The surface this binder covers is a patch where a β-strand face meets neighbouring helices and loops. The strands offer aromatic rings and hydroxyl groups, one helix presents arginines beside a histidine, and a nearby loop adds lysine. The protein is a GIY-YIG domain-containing protein from the Microgenomates group; the GIY-YIG fold is best known from DNA-cutting enzymes. Everything below, structures and binding outcomes alike, is computed by a structure prediction model, not measured in a lab.

Target sequence: MNKQWFVYVAKCKDNSLYTGITTNPKRRERQHNNLNGAKSVRGKLPVKIIYTERYPSQQEAAKRESTIKSWKREYKLKLVQRKLVKR

Starting binder, a 92-residue helical minibinder: MAESLIFLTGLLLDFADMLAEDGGESEAEALRRFTAVARGRNPERRNRRLYRILESGRRRALRMRSEAERKRVARRALEEAARLSRRYLAEQ

Co-folded model of the target and the binder:
């Protein structure tokens, strides 16, 4: 059974962006919101995953994550908008 | 910076996925401890140091060929960050 890896971009309540990788984006979003919601910085929660890309290996996802992390915020948002733009 | 805490917790959760461990009490305890460090002395410097340990460990782990080696390297980085975070709290 091959584990799929996702690169994701999450948007925090204060509009800051976080890029990470995970095997399950829905669980990761819940983890961010559940573990921090009761005891953590309230200005950042809730976070919402607004973009994902699927990869067959952790290494490939991590490579893409590094690339996205190196981008200016404007470029990260363009990536998200392309997925959300209706054609 | 509140941004550095969310990034640090995100990186911790990435390690949980890498280790294929659930978000049980040990993960929750680690998150509580890192949050406490962020509310204590020199939070920006301390969070940056913890983040560097974890990010460097993740990079090293991802260079390993086998899953077992990746998990071993990742676990060592988590233990190093845990020891440092406990030291920071003890200095209060």
């Amino acid at each position: 059974m091959n584990k799929q890896w996702f690169v994701y971009v999450a948007k925090c309540k204060d509009n800051s962006l976080y890029t990470g990788i995970t095997t399950n984006p829905k669980r990761r979003e819940r983890q961010h919101n559940n573990l921090n919601g009761a005891k953590s910085v309230r200005g950042k929660l809730p976070v919402k995953i607004i973009y994902t890309e699927r990869y067959p290996s952790q290494q490939e996802a991590a490579k893409r994550e590094s690339t996205i992390k190196s981008w200016k915020r404007e470029y990260k948002l363009k990536l998200v908008q392309r997925k959300l733009v209706k054609r | 910076m509140a941004e550095s805490l969310i990034f640090l917790t995100g990186l911790l959760l990435d390690f949980a996925d890498m280790l294929a461990e659930d978000g049980g009490e040990s993960e929750a305890e680690a998150l509580r401890r890192f949050t406490a460090v962020a509310r204590g002395r020199n939070p920006e410097r301390r969070n940056r140091r913890l983040y560097r340990i974890l990010e460097s460990g993740r990079r090293r782990a991802l260079r390993m060929r086998s899953e077992a080696e990746r998990k071993r390297v990742a676990r060592r980085a988590l233990e190093e960050a845990a020891r440092l975070s406990r030291r920071y709290l003890a200095e209060q």

In the starting model, the binder's helix 1 does most of the work. Its D17 packs on target W5, hydrogen-bonds to T22 and the backbone of T23, and forms salt bridges with R27 and R28. L13 and D14 also meet R28, while L5, I6 and F7 reach V41, K44 and Y18. Helix 3 adds R58, paired with E65, and L62 on Q58. Each variant below is compared with the working design, meaning the best one so far.

### Variant 1: A2L + E3Y + R58E

Binder residues A2 and E3 sit in the N-terminal loop against target K44, and E3 also forms a salt bridge with it. R58, on helix 3, pairs with E65 but has K69 nearby. Following A2L + E3Y + R58E, this binder is predicted to bind the target more weakly, so the working design stays put. The model offers no trustworthy placement for the new side chains. R58E would set a negative charge near E65, a plausible cause, though three mutations share the blame.

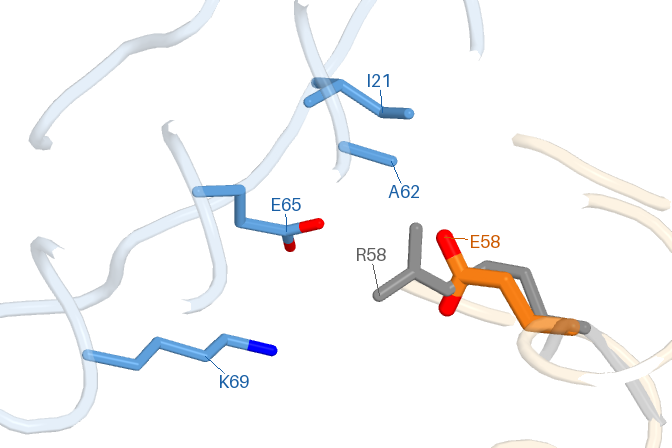
Close-up of R58E laid onto the earlier design's pose, with the old side chain in gray, the new one in orange and target residues I21, A62, E65 and K69 in blue. In every panel, a dashed line is a polar contact in that particular model; the description keeps to bonds found in a majority of the models.

### Variant 2: L11Q + D17R + R39S

L11 only grazes target Y18, and R39 on helix 2 has no lasting contact. D17 is the busy one, touching W5, T22, T23, R27 and R28. Entry for L11Q + D17R + R39S; relative to the working design, predicted binding deteriorates, and nothing is carried forward. Again no reliable pose emerges. D17R probably hurts by bringing positive charge to a spot already holding R27 and R28, but the test doesn't isolate it.

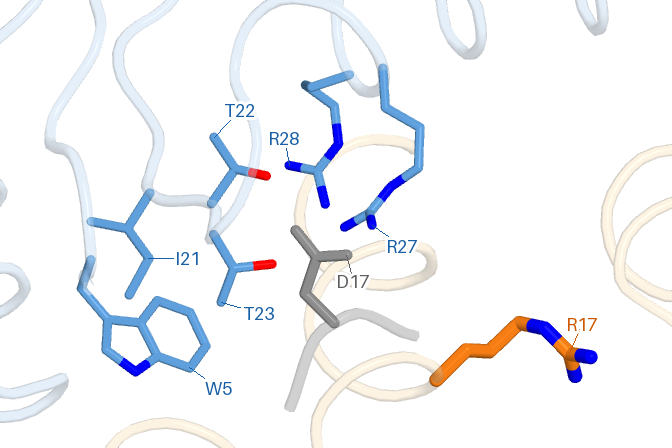
Close-up of D17R laid onto the earlier design's pose, with target residues W5, I21, T22, T23, R27 and R28.

### Variant 3: I6E + T35S + N47I

I6 on helix 1 packs against target K44. T35 on helix 2 and N47 on helix 3 make no steady contact. Flagging I6E + T35S + N47I — by the model, probably looser than the working design, which is kept. The new interface can't be read with confidence. I6E trades a greasy side chain for a charged one, yet a negative charge near K44 could have helped, so the contacts don't explain this result.

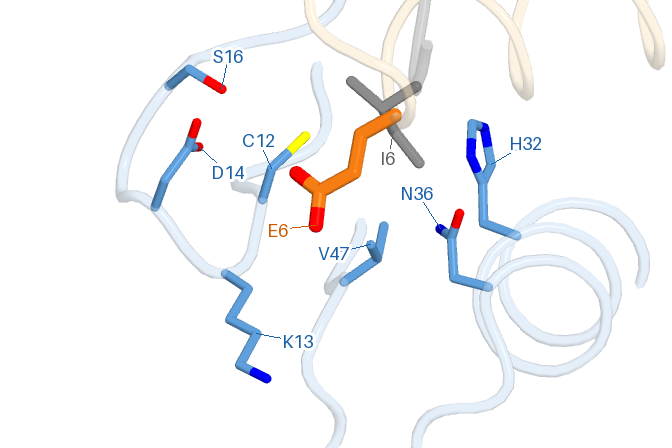
Close-up of I6E, with target residues C12, K13, D14, S16, H32, N36 and V47.

### Variant 4: A2P

This one returns to the N-terminal loop, where A2 rests on target K44. Following A2P, the binder is predicted to bind about as strongly as before, and the working design keeps A2. P2 has no steady contact with the target. The likely reading is that the small patch between A2 and K44 contributes little.

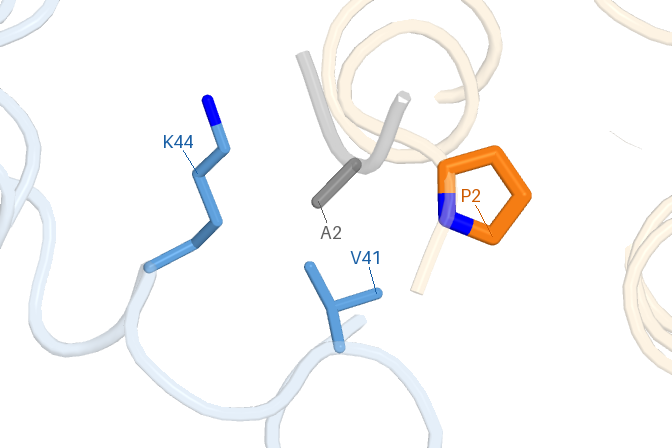
Close-up of A2P, with target residues V41 and K44.

### Variant 5: T9A + G10D + F34L

T9 on helix 1 and F34 on helix 2 have no steady target contact. G10, on helix 1, just grazes Y18, R28 and H32. Entry for T9A + G10D + F34L; relative to the working design, predicted binding improves by a large margin, and all three mutations are carried forward.

D10 now hydrogen-bonds to target Y8 and H32, packs on H32 and forms a salt bridge with R28, despite E65's like charge nearby. A9 packs on L35, while L34 still touches nothing steadily. D17 also gains a hydrogen bond to T23, and A2 lets go of K44. The new negative charge facing R28 is the likeliest contributor, but the three mutations aren't separated.

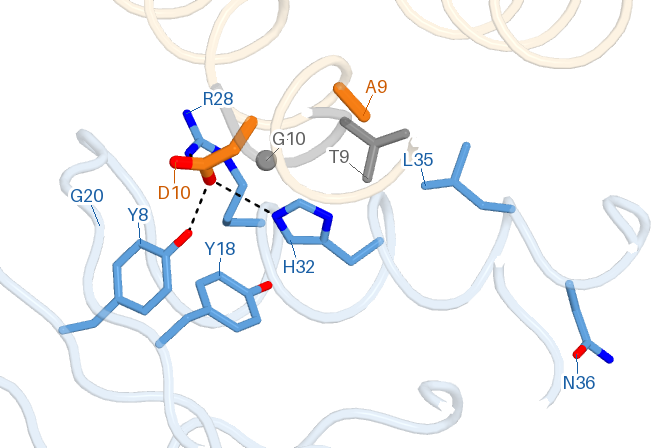
Close-up of G10D and T9A, with target residues Y8, Y18, G20, R28, H32, L35 and N36.

### Variant 6: F7H

F7 on helix 1 packs on target Y18. Flagging F7H — probably tighter than the working design, according to the model, so H7 is carried forward. H7 still packs on Y18, while I6 loses its contact with V41. Histidine keeps an aromatic ring but is more polar than phenylalanine, which may suit a tyrosine neighbour. The listed contacts alone don't account for the gain.

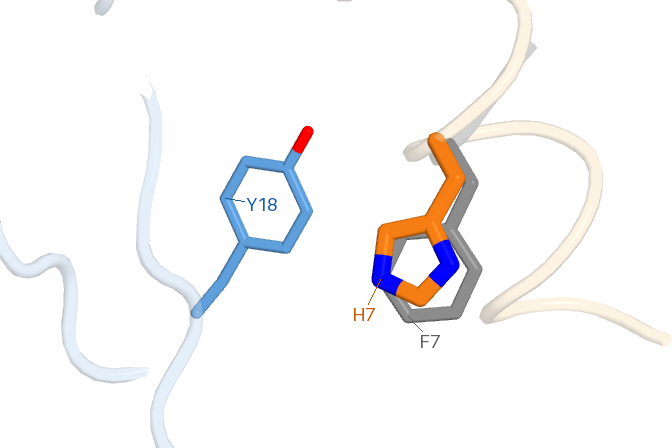
Close-up of F7H, with target residue Y18.

### Variant 7: L13Q + A20Q + L31P

L13 on helix 1 packs on target R28 and Q31, and its backbone hydrogen-bonds to R28. A20 lies in a loop grazing K3, and L31 on helix 2 packs on L35. Following L13Q + A20Q + L31P, this binder is predicted to bind the target far more weakly; the working design stands.

Q13 keeps L13's contacts and even adds a hydrogen bond to Q31, and Q20 still grazes K3. P31, however, loses L35, and E27 loses its hydrogen bond to Q31. The lost greasy contact at position 31 may matter, but the trio can't be untangled.

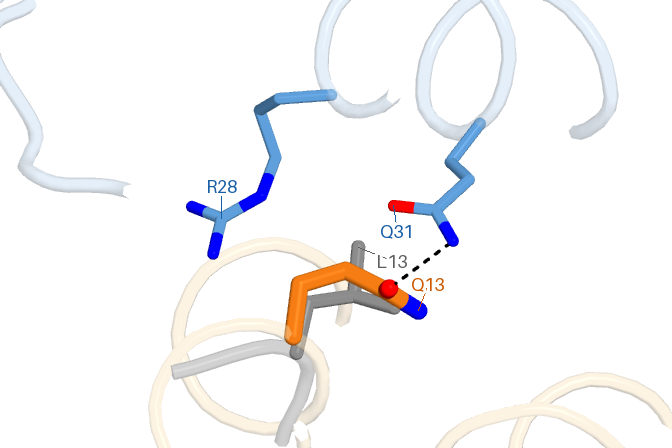
Close-up of L13Q, with target residues R28 and Q31.

### Variant 8: D10G + L13F + R58K

D10 hydrogen-bonds to target Y8, Y18 and H32 and pairs with R28. L13 holds R28 and Q31, and R58 pairs with E65. Entry for D10G + L13F + R58K; relative to the working design, predicted binding deteriorates, so none of these is kept.

F13 keeps L13's contacts and adds H32, while K58 keeps the E65 salt bridge and packs on I21, though K69 is close. G10 merely grazes its neighbours, and D17 loses its contacts with T23. Losing D10's charge beside R28 is the simplest explanation, though not an isolated one.

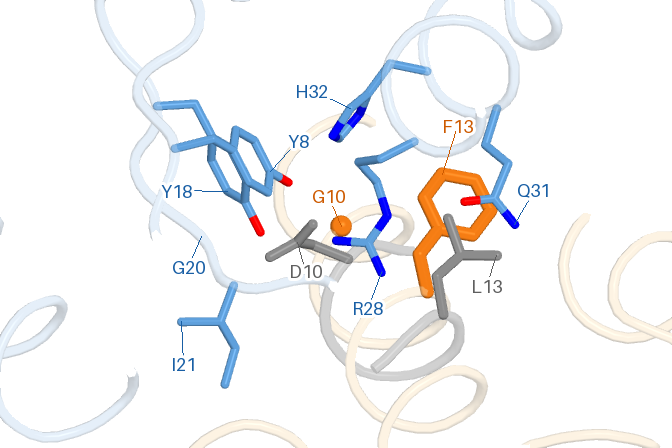
Close-up of D10G and L13F, with target residues Y8, Y18, G20, I21, R28, Q31 and H32.

### Variant 9: I6L + D10M + A20Y

I6 packs on target Y18 and K44, D10 has the polar network just described, and A20 grazes K3. Flagging I6L + D10M + A20Y — probably looser than the working design in the model's view, so the working design is unchanged.

The whole pose shifts. L6 now packs on C12, K44 and V47, M10 packs on Y18 and H32, and Y20 finds no steady partner. M10 is uncharged and has none of D10's hydrogen bonds or its salt bridge, a likely part of the loss.

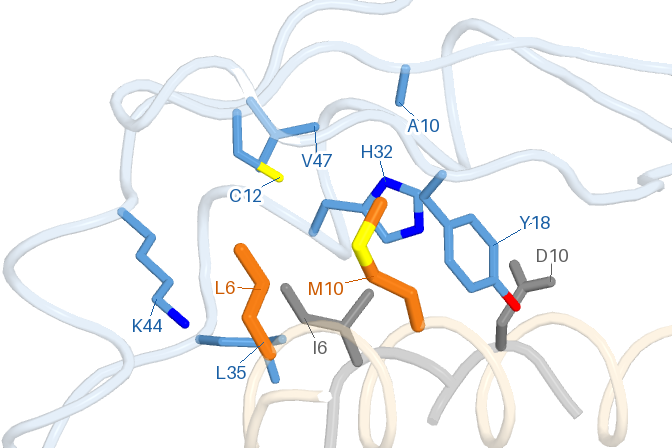
Close-up of D10M and I6L, with target residues A10, C12, Y18, H32, L35, K44 and V47.

### Variant 10: D14Q + T35A + R58S

D14 on helix 1 forms a salt bridge with target R28, T35 packs on A38, and R58 pairs with E65. Following D14Q + T35A + R58S, the predicted binding is far weaker, and the working design remains. No dependable pose comes out. Two of the mutations remove a charge that had an opposite partner, which may be the trouble, but nothing here says which one matters.

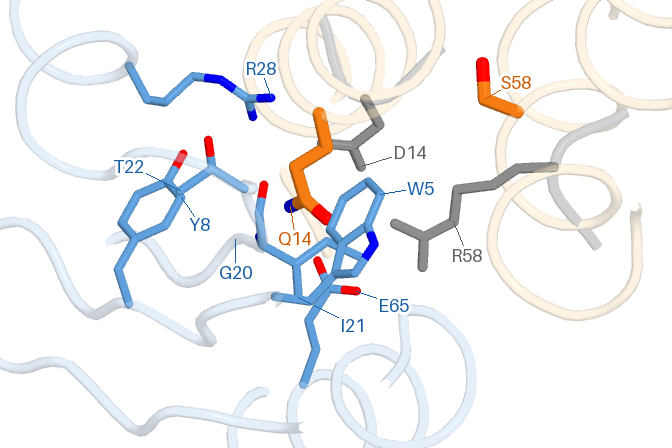
Close-up of D14Q and R58S laid onto the earlier design's pose, with target residues W5, Y8, G20, I21, T22, R28 and E65.

### Variant 11: E3R + D14Q + R39Y

E3 now only grazes target K44, D14 pairs with R28, and R39 hydrogen-bonds to the backbone of G37. Entry for E3R + D14Q + R39Y; relative to the working design, predicted binding persists essentially unchanged, and the mutations aren't adopted.

R3 has no steady contact, Q14 packs on I21, and Y39 grazes A38 and K39. D10 loses its hydrogen bond to H32, while I6 gains packing there. The trio seems to trade some contacts for others at no clear net cost.

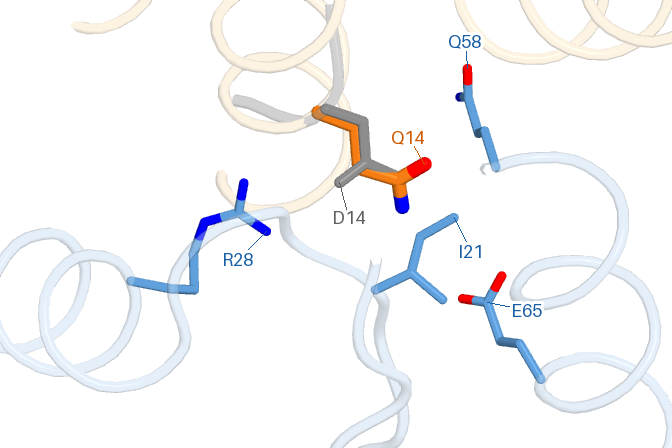
Close-up of D14Q, with target residues I21, R28, Q58 and E65.

### Variant 12: M18V + T35V + R41K

M18, near the end of helix 1, grazes target W5 and Q58. T35 packs on A38, and R41 in a loop touches nothing steadily. Flagging M18V + T35V + R41K — probably tighter than the working design, the model suggests, so all three are carried forward.

V18 packs on W5 and its backbone hydrogen-bonds to K3. V35 packs on L35 as well as A38, and K41 remains without contact. I6 regains V41, though H7 no longer packs on Y18. Extra greasy contact from the two valines is a reasonable guess at the cause, without a way to split the credit.

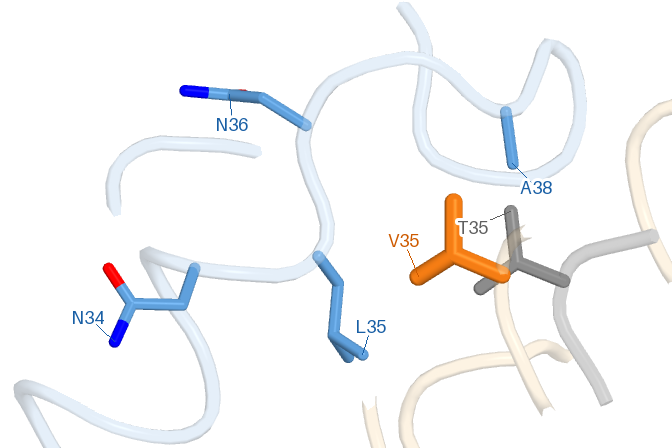
Close-up of T35V, with target residues N34, L35, N36 and A38.

### Variant 13: I6V

I6 now packs on four target residues: Y18, H32, V41 and K44. Following I6V, this binder is predicted to bind more weakly, so I6 stays. V6 keeps Y18 and H32 but loses V41 and K44, although H7 regains Y18. Valine is smaller than isoleucine, which probably explains the shorter reach.

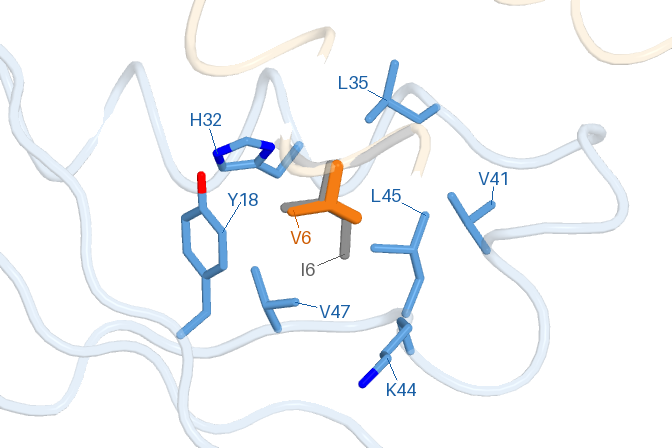
Close-up of I6V, with target residues Y18, H32, L35, V41, K44, L45 and V47.

### Variant 14: E27Q + R39L + R58L

E27 on helix 2 hydrogen-bonds to target Q31. R39 hydrogen-bonds to the backbone of G37 and packs on A38, and R58 pairs with E65. Entry for E27Q + R39L + R58L; relative to the working design, predicted binding deteriorates badly, and nothing is kept. The model gives no pose worth interpreting. Three charges vanish together, including R58's opposite E65, so charge loss is a fair suspicion but can't be pinned to one position.

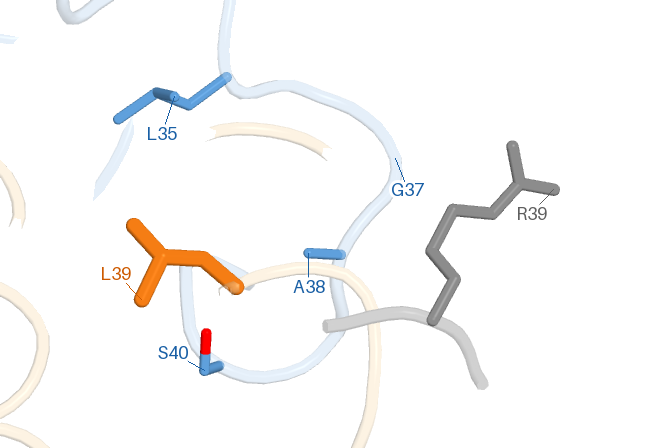
Close-up of R39L laid onto the earlier design's pose, with target residues L35, G37, A38 and S40.

### Variant 15: D14Q

Here the D14 mutation stands alone, removing the salt bridge with target R28. Flagging D14Q — probably indistinguishable from the working design, as modelled, so D14 is retained. Q14 packs on I21 and H7 returns to Y18, while D10 loses its contacts with H32. R28 still has D10 and D17 as negative partners, which likely makes D14's charge expendable.

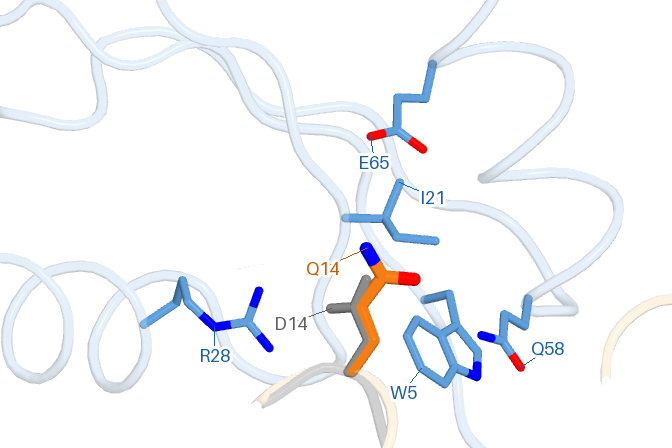
Close-up of D14Q, with target residues W5, I21, R28, Q58 and E65.

### Variant 16: M1Q + D14Q + A28E

M1 and A28 have no steady target contact, and D14 pairs with R28. Following M1Q + D14Q + A28E, the binder is predicted to bind as strongly as before, and the working design is unchanged. Q1 and E28 remain without contacts, and Q14 again packs on I21. Positions 1 and 28 probably matter little because they don't meet the target.

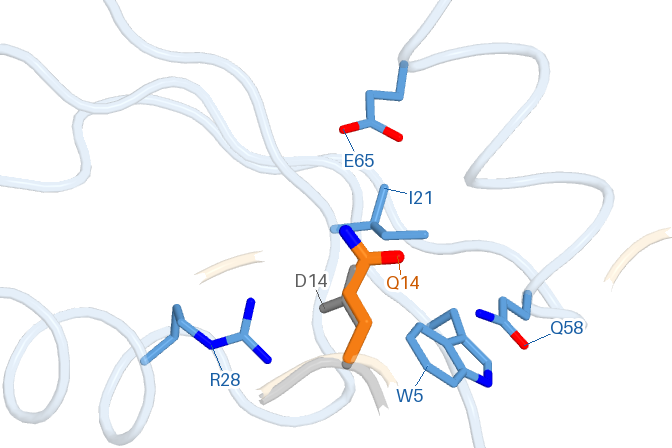
Close-up of D14Q, with target residues W5, I21, R28, Q58 and E65.

### Variant 17: D17T

D17 packs on target W5 and T23, hydrogen-bonds to T22 and T23, and forms salt bridges with R27 and R28. Its backbone also hydrogen-bonds to K3. Entry for D17T; relative to the working design, predicted binding deteriorates sharply, so D17 stays. T17 keeps only its packing on T23. Threonine is neutral and can't replace the negative charge between two arginines, the probable reason for so large a drop from one mutation.

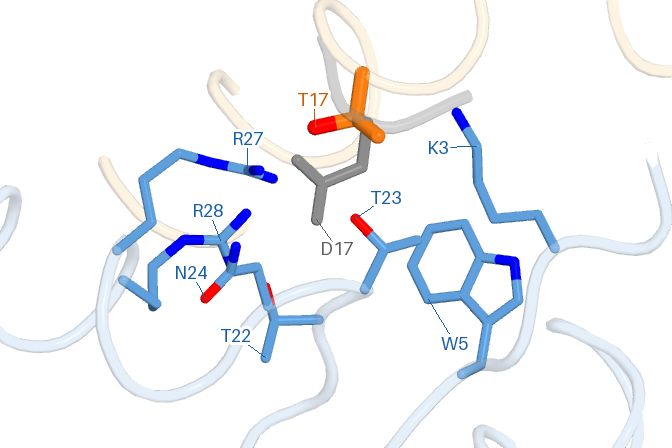
Close-up of D17T, with target residues K3, W5, T22, T23, N24, R27 and R28.

### Variant 18: L13G + D14Q + A28E

L13 packs on target R28 and Q31 and has its backbone hydrogen bond to R28. D14 pairs with R28, and A28 touches nothing steadily. Flagging L13G + D14Q + A28E — probably looser than the working design, on the model's reckoning, so no mutation is adopted.

G13 keeps only the backbone bond. Q14 packs on W5 and I21 and hydrogen-bonds to Q58. Since D14Q + A28E looks neutral alongside M1Q, suspicion falls on L13G, which removes the whole greasy side chain.

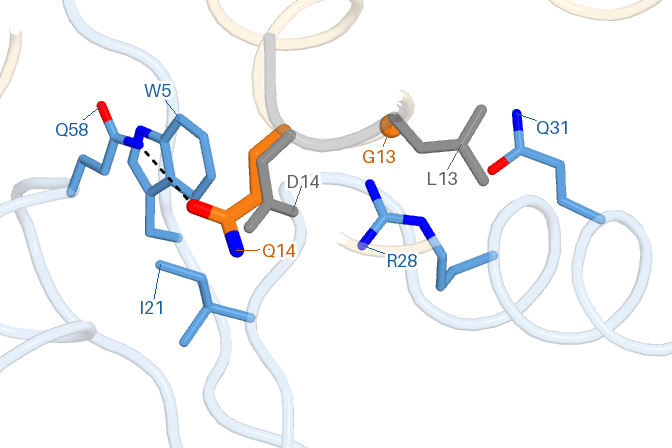
Close-up of D14Q and L13G, with target residues W5, I21, R28, Q31 and Q58.

### Where it ends up

The overall best is the working design from variant 12, carrying F7H, T9A, G10D, M18V, F34L, T35V and R41K. It is predicted to bind far more strongly than the start.

Final binder: MAESLIHLADLLLDFADVLAEDGGESEAEALRRLVAVARGKNPERRNRRLYRILESGRRRALRMRSEAERKRVARRALEEAARLSRRYLAEQ

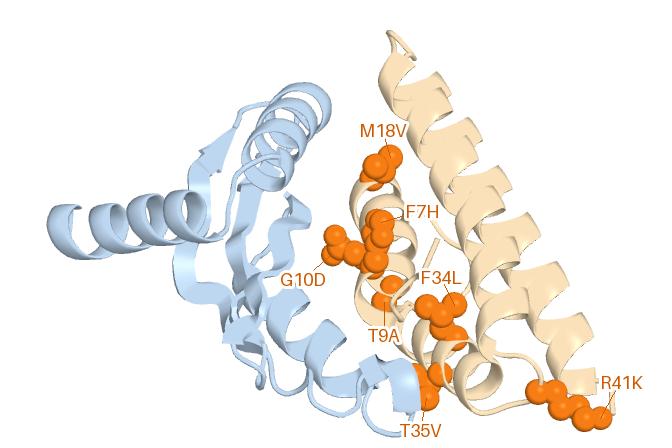
The whole final complex, with the target in pale blue, the binder in pale orange and the side chains that differ from the start as orange spheres.

### What this target wants from a binder

The predictions favor negative charge on helix 1 facing target R27 and R28. D17 has the clearest support: D17T alone costs a lot, and D17R sits in a losing group. D10 also looks valuable, since it arrives with a large gain and both groups that remove it lose, though it is never tested alone. D14 appears optional.

Around those acids, the model favors well-fitted greasy side chains. Isoleucine suits position 6: valine alone is worse, and glutamate and leucine both appear in losing groups. Leucine looks best at 13, where glutamine, phenylalanine and glycine all come in losing groups. Histidine at 7 is favored over phenylalanine beside Y18. Valines at 18 and 35 arrive with a gain, but share credit with R41K.

On helix 3, keeping R58 opposite E65 is the cautious choice. Every group that changes it loses, even with lysine preserving the salt bridge, but no variant isolates it. R39's evidence is mixed, since tyrosine appears in a neutral group while serine and leucine appear in losing ones.

The things to avoid are positive or neutral replacements at D17, and trimming the greasy contacts at 6 and probably 13. The N-terminal loop looks forgiving: A2P is neutral, and E3R belongs to a neutral group.